Student: The target is a putative mannitol dehydrogenase from Gammaproteobacteria, possibly one domain of it: MLYGNIEQLTLLPYVNNLIKKLIIEAVKIAEDQPAGRYRLSFPESFLMISEGETHSSLNRKAELHKKYIDVQILLSGYEEIGYSNKIDTRIKELEHLPDDIMFPECVANEQFVTLNPGDFALFYPNQIHRPLCTRGKPTPVKKAIVKIPATAFSEFSSPC

The starting design is a 63-residue minibinder: SPQAFSEKEDARFMARQARQFGQRFPGQPDDYEELMRLLREYKKSKGSEEAKRPFIEKISQFQ

Folding the sequences together gives this model.
Amino acid sequence: MLYGNIEQLTLLPYVNNLIKKLIIEAVKIAEDQPAGRYRLSFPESFLMISEGETHSSLNRKAELHKKYIDVQILLSGYEEIGYSNKIDTRIKELEHLPDDIMFPECVANEQFVTLNPGDFALFYPNQIHRPLCTRGKPTPVKKAIVKIPATAFSEFSSPC
Amino acid sequence: SPQAFSEKEDARFMARQARQFGQRFPGQPDDYEELMRLLREYKKSKGSEEAKRPFIEKISQFQ
């Protein structure tokens, strides 16, 4: 998991420039487009503009993906996202997931990151995350969700 | 918009989102059926933005 802010991308010199470019592109689209799905300039990457609501983590499911790096940018509201730095080796060894999603019932060593508007969290392939959480009252949120194919990066494109 | 997807591409993506919802919330068959109904209305409309909006609004509550 990486955590940052869209106004402070220069503080992230070790983050791949393609990721930073697509974050900037996604934010620009989200300034004048309604909720929906949009193309990004890199092949197979896309943006989802989403308007939803946060709930207690007890009522939110944890999830993971294999095909995409998942960049979740909060545009308005307040959000807590659960995540784990423990990757289940049985899950990592699966070649694919139906519809590129899985909902694990248990999350080992779950931690939470807090997002204010402009903050983002990046989740890797096979990394468990639990979006749309709050410890407070349910709150409306607007999000830009950037999906970047893992095959864009040599470290994720190897078989096995 | 130049960033928009075609009707065919969006219909395939919406079907995938509905299937992901069914996996995520197997105890909510009424919400799943409503998503499938809204997808059928979108296809019947030949991809109108007006017909897409209800599906997007419903699925966004579960993103």

Where do they meet?

Tutor: The binder's opening loop pairs with the target strand at R39, and binder F5 and F13 cover target R37, Y38, F46 and M48. Binder E9 and D10 form salt bridges with target R39 and R37. Further along, helix 1 meets target loops carrying E63, D99, I101 and F103. All structures and outcomes here are computed, with nothing measured experimentally.

Student: What does the first trial, R16Q in binder helix 1, do?

Tutor: It makes binding more likely, by the model, and is kept. Both side chains rest against target D99, so the contacts don't explain the gain.

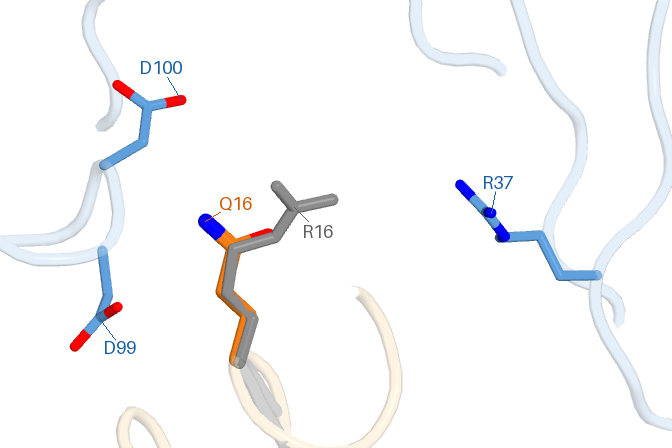
R16Q near target R37, D99 and D100, with the old side chain gray, the new one orange and target residues blue. These views use one predicted model apiece and draw its polar contacts as dashes; only those that persist from model to model count as bonds in the text.

Student: And D10E+Q20N, in the same helix?

Tutor: The model finds this less likely to bind than the best design so far, so it is dropped. Binder E10 retains the salt bridge to target R37. N20 still touches target I101 but loses glutamine's hydrogen bond to the target D99 backbone, perhaps through shorter reach. Either replacement could be responsible.

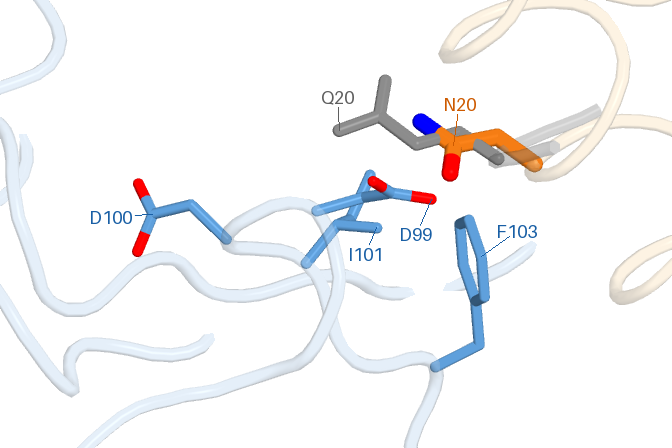
Q20N beside target D99, I101 and F103.

Student: What about R24F, further along helix 1?

Tutor: Predicted binding becomes far less likely, and R24 stays. Arginine pairs with target E63 and lies against target F103; with phenylalanine, the binder cannot be placed reliably. Losing the charge pair is a plausible cause.

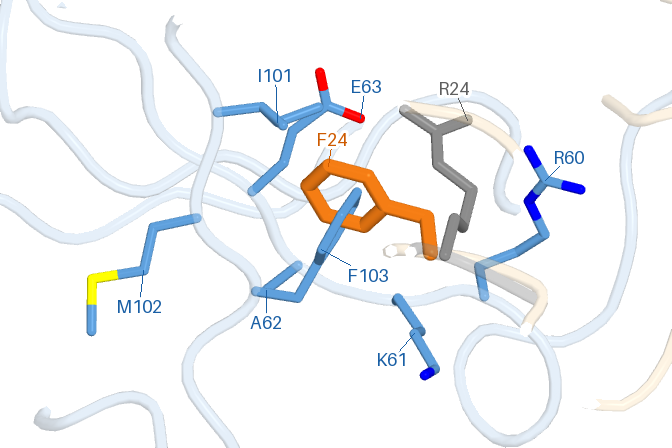
R24F overlaid on the earlier design's pose, near target K61, E63 and F103.

Student: How does Q3Y+Q61K fare?

Tutor: It is more likely to bind, by the model, and both replacements carry forward. In the opening loop, Y3 keeps the backbone pairing with target R39 and adds packing against target I29 and Y38, suitable neighbors for an aromatic ring. In helix 3, Q61 only grazes target E51, and K61 has no lasting contact. Tyrosine is the more obvious explanation, but it isn't tested alone.

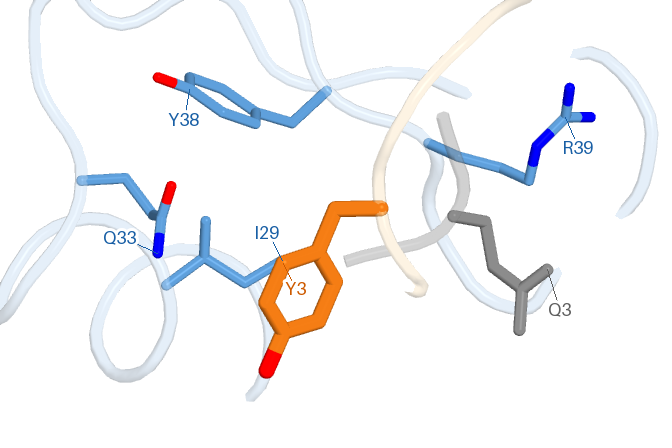
Q3Y among target I29, Q33, Y38 and R39.

Student: What happens with F13I in helix 1?

Tutor: Binding is less likely in the model, so F13 remains. Its ring spans target R37, F46 and M48, whereas isoleucine reaches only R37. Being hydrophobic apparently isn't enough here.

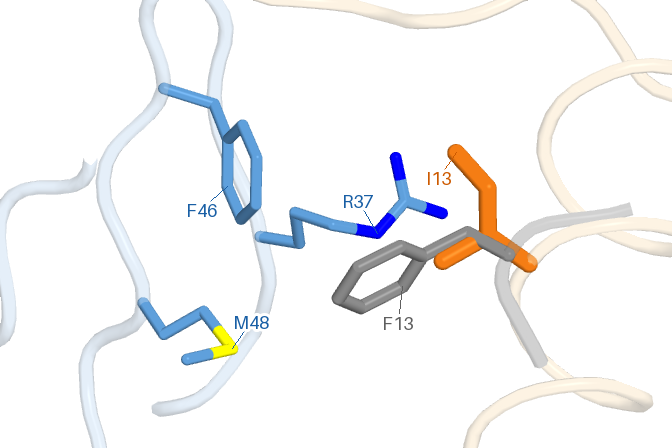
F13I facing target R37, F46 and M48.

Student: And F5Q+F13D?

Tutor: That pair is discarded as far less likely to bind, by the model. Binder F5 lies across target R37, Y38, R39 and F46, while Q5 merely brushes the first three. D13 gives up target F46 and M48 and forms a salt bridge with target R37, while binder D10 loses its own. The new charge pair seems a poor substitute for two rings.

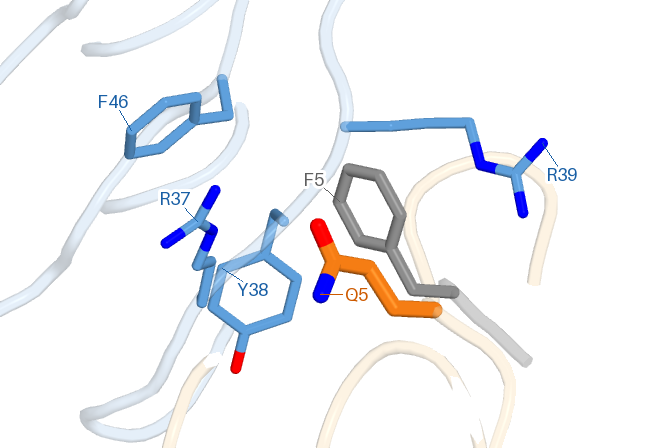
F5Q beside target R37, Y38, R39 and F46.

Student: What comes of Q20I+Q23R+I56F?

Tutor: The model rates it more likely to bind, making it the best design so far. I20 trades a hydrogen bond for packing against target D99 and still touches I101. R23 loses a hydrogen bond to target D99 but bonds to the target backbone at I101 as well as P98, which suits arginine's multiple donors. In helix 3, position 56 moves from target A35 onto G36, R37 and M48. The credit can't be divided among them.

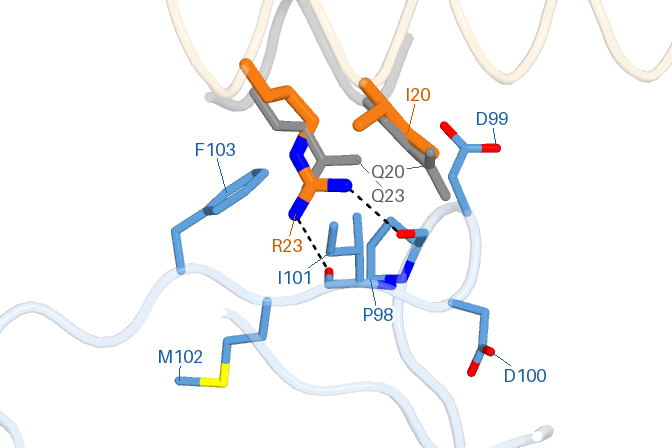
Q23R and Q20I along target P98, D99, I101 and F103.

Student: How about A4E+F5L+R19I?

Tutor: It is far less likely to bind, the model predicts, and is set aside. E4 loses alanine's backbone hydrogen bond to target R39, L5 misses target Y38 and F46, and I19 cannot maintain the salt bridge with target D99. Binder D10 and F56 also lose contacts, so the damage may have several sources.

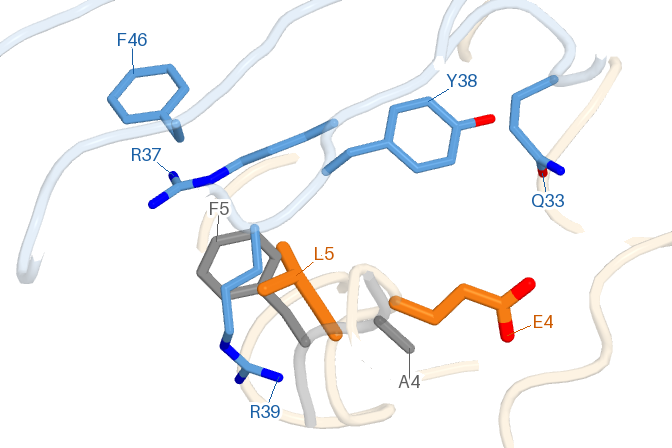
F5L and A4E near target R37, Y38, R39 and F46.

Student: And I20M+R23H?

Tutor: By the model, binding is much less likely, so neither is adopted. M20 touches target I101 but no longer D99. H23 stays against target F103 without arginine's two hydrogen bonds to the target backbone, possibly because histidine is too short.

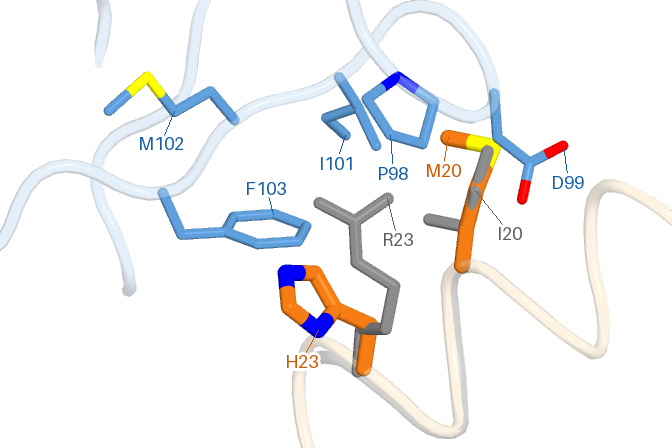
R23H and I20M beside target P98, D99, I101 and F103.

Student: What does A4E+I20Q+Q63L give?

Tutor: A design predicted less likely to bind, which is not kept. This time E4 preserves the backbone bond to target R39. Q20 regains its hydrogen bond to target D99 at the expense of packing there, and the terminal L63 bonds through its backbone to target K143. Extra hydrogen bonds evidently don't guarantee improvement.

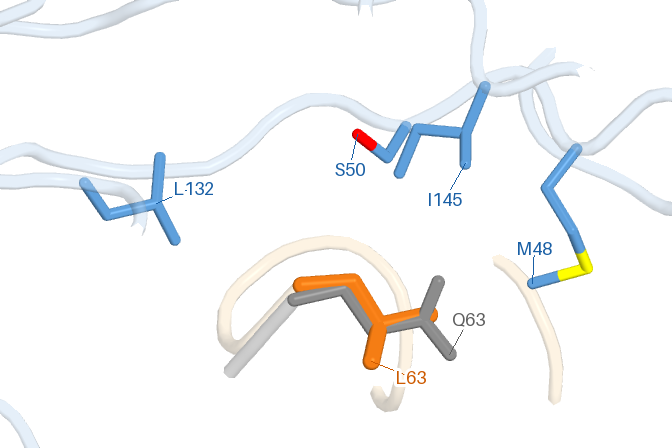
Q63L near target M48, S50, L132 and I145.

Student: What about R19Y+R24H?

Tutor: The modelled chance of binding falls, so both arginines stay. Their salt bridges to target D99 and E63 disappear, although H24 still touches target F103. Binder R23 also loses its bonds to the target backbone. These acidic loops appear to prefer positive partners at both positions.

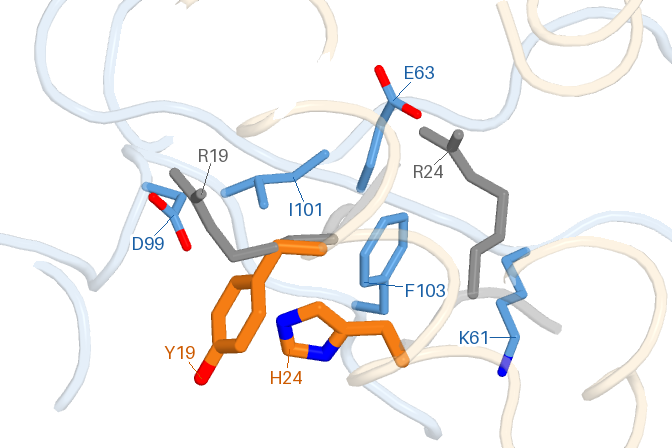
R24H and R19Y with target E63, D99 and F103.

Student: And A4Q+I20L?

Tutor: Far less likely to bind, by the model, and not carried forward. Q4 loses the backbone bond to target R39, while L20 touches target D99 and I101 just as isoleucine does. A shifted loop or leucine's different branching may matter, but the contacts hardly explain so large a drop.

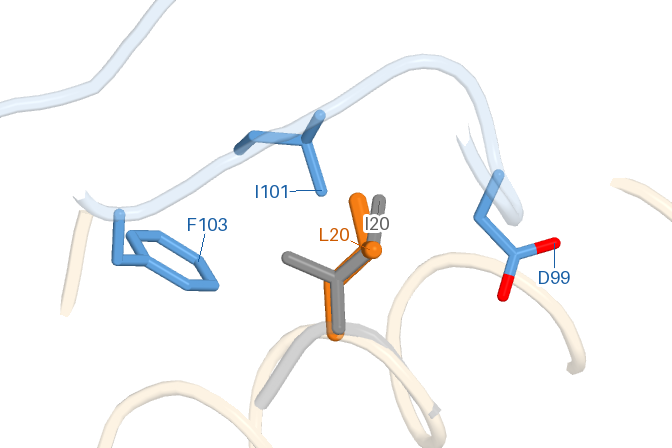
I20L against target D99, I101 and F103.

Student: How does Y3L+F5L do?

Tutor: The model considers it less likely to bind, so the rings remain. L3 keeps target I29 and the backbone pairing but exchanges target Y38 for Q33. L5 again misses target F46, and binder D10 loses its salt bridge, as in the earlier trials replacing F5. That ring may help position target R37.

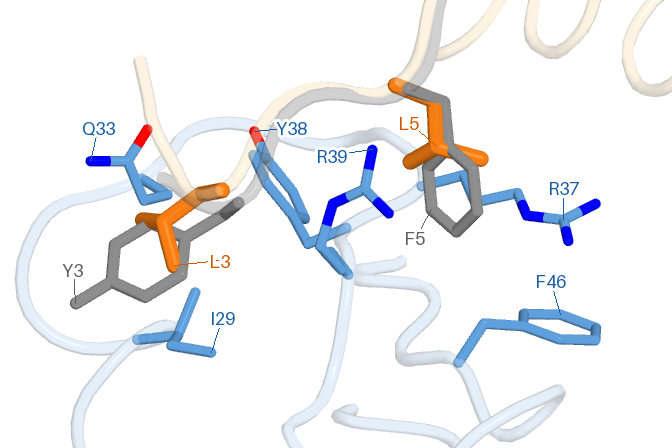
Y3L and F5L among target I29, R37, Y38 and F46.

Student: What happens with A18V+Q63I?

Tutor: Binding becomes more likely, by the model, and this is now the best design so far. Position 18 in helix 1 has no stable target contact before or after. I63, like glutamine, only skims the surface around target M48, L132 and I145. The contacts leave this gain unexplained.

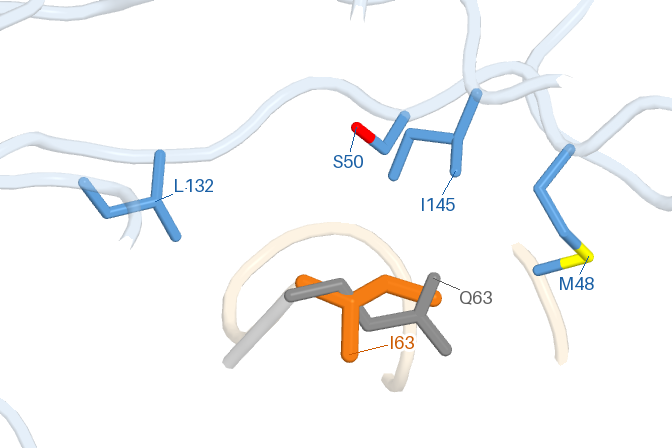
Q63I near target M48, S50, L132 and I145.

Student: And E9Y+F13Y+S60Q?

Tutor: This trial is predicted far less likely to bind and is dropped. Y9 leans on target R37 instead of forming a salt bridge with R39. Y13 keeps phenylalanine's partners but brings a hydroxyl to a largely nonpolar patch. In helix 3, Q60 retains serine's contact with target S50 and hydrogen bond to the E51 backbone. The lost charge pair is one suspect, though no replacement is isolated.

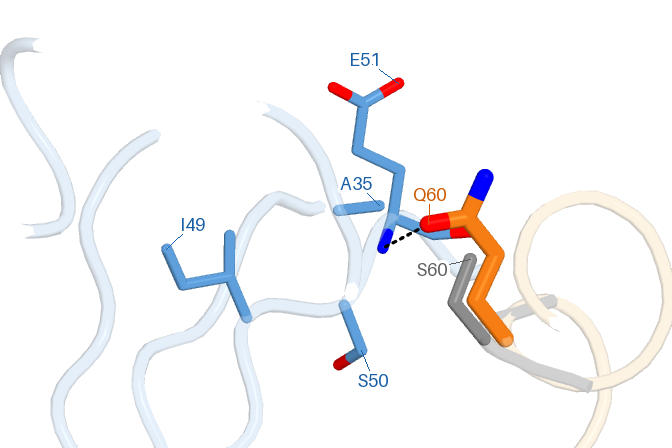
S60Q beside target I49, S50 and E51.

Student: What about F5W+E9G+F56P?

Tutor: It too is far less likely to bind in the model, and is rejected. No dependable bound arrangement emerges. Glycine removes the charge that pairs with target R39, proline removes the ring over target G36, R37 and M48, and both can destabilize helices. Tryptophan might also crowd the space binder F5 occupies.

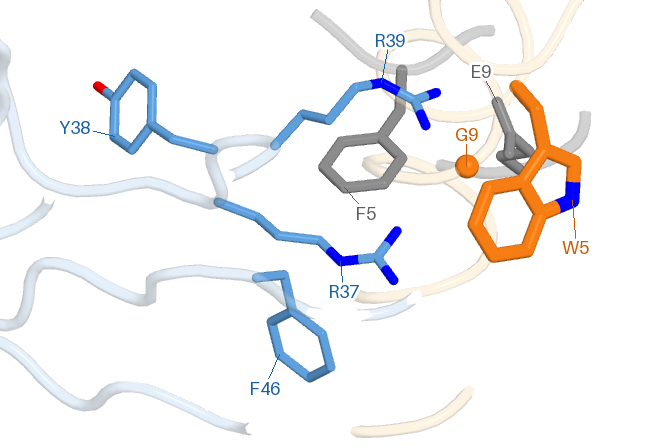
F5W and E9G overlaid on the earlier design's pose, near target R37, Y38, R39 and F46.

Student: Which design is best overall?

Tutor: The one carrying Q3Y+R16Q+A18V+Q20I+Q23R+I56F+Q61K+Q63I. By the model, it is far more likely to bind than the start, and its interface is predicted with confidence. Its sequence is: SPYAFSEKEDARFMAQQVRIFGRRFPGQPDDYEELMRLLREYKKSKGSEEAKRPFFEKISKFI

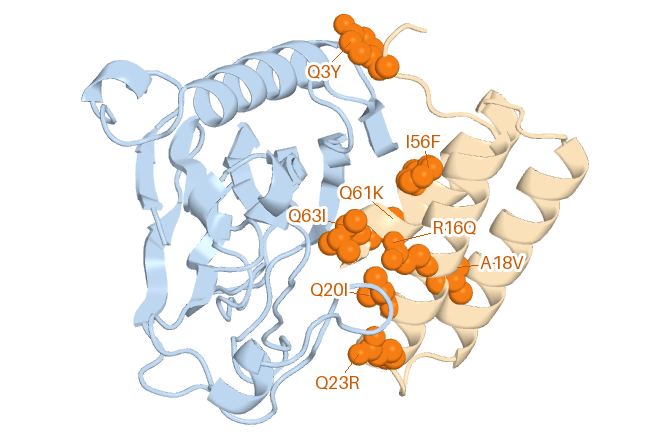
The final complex, with the target pale blue, the binder pale orange and side chains that differ from the start as orange spheres.

Student: So what does this target want from a binder?

Tutor: The predictions favor aromatic rings over the target's strands: tyrosine at binder position 3 and phenylalanine at 5, 13 and 56. Alongside them, the backbones of binder Y3 and A4 bond to target R39, acidic E9 and D10 meet target R39 and R37, and S60 bonds to the target E51 backbone.

At the target's loops, they favor isoleucine at binder position 20, arginines at 19 and 24 for target D99 and E63, arginine at 23 for the target backbone, and glutamine over arginine at 16. Only positions 13, 16 and 24 are tested singly, so the other preferences are less certain. The predictions argue against trading the rings for smaller side chains, removing those charge pairs, or putting glycine and proline into the contacting helices.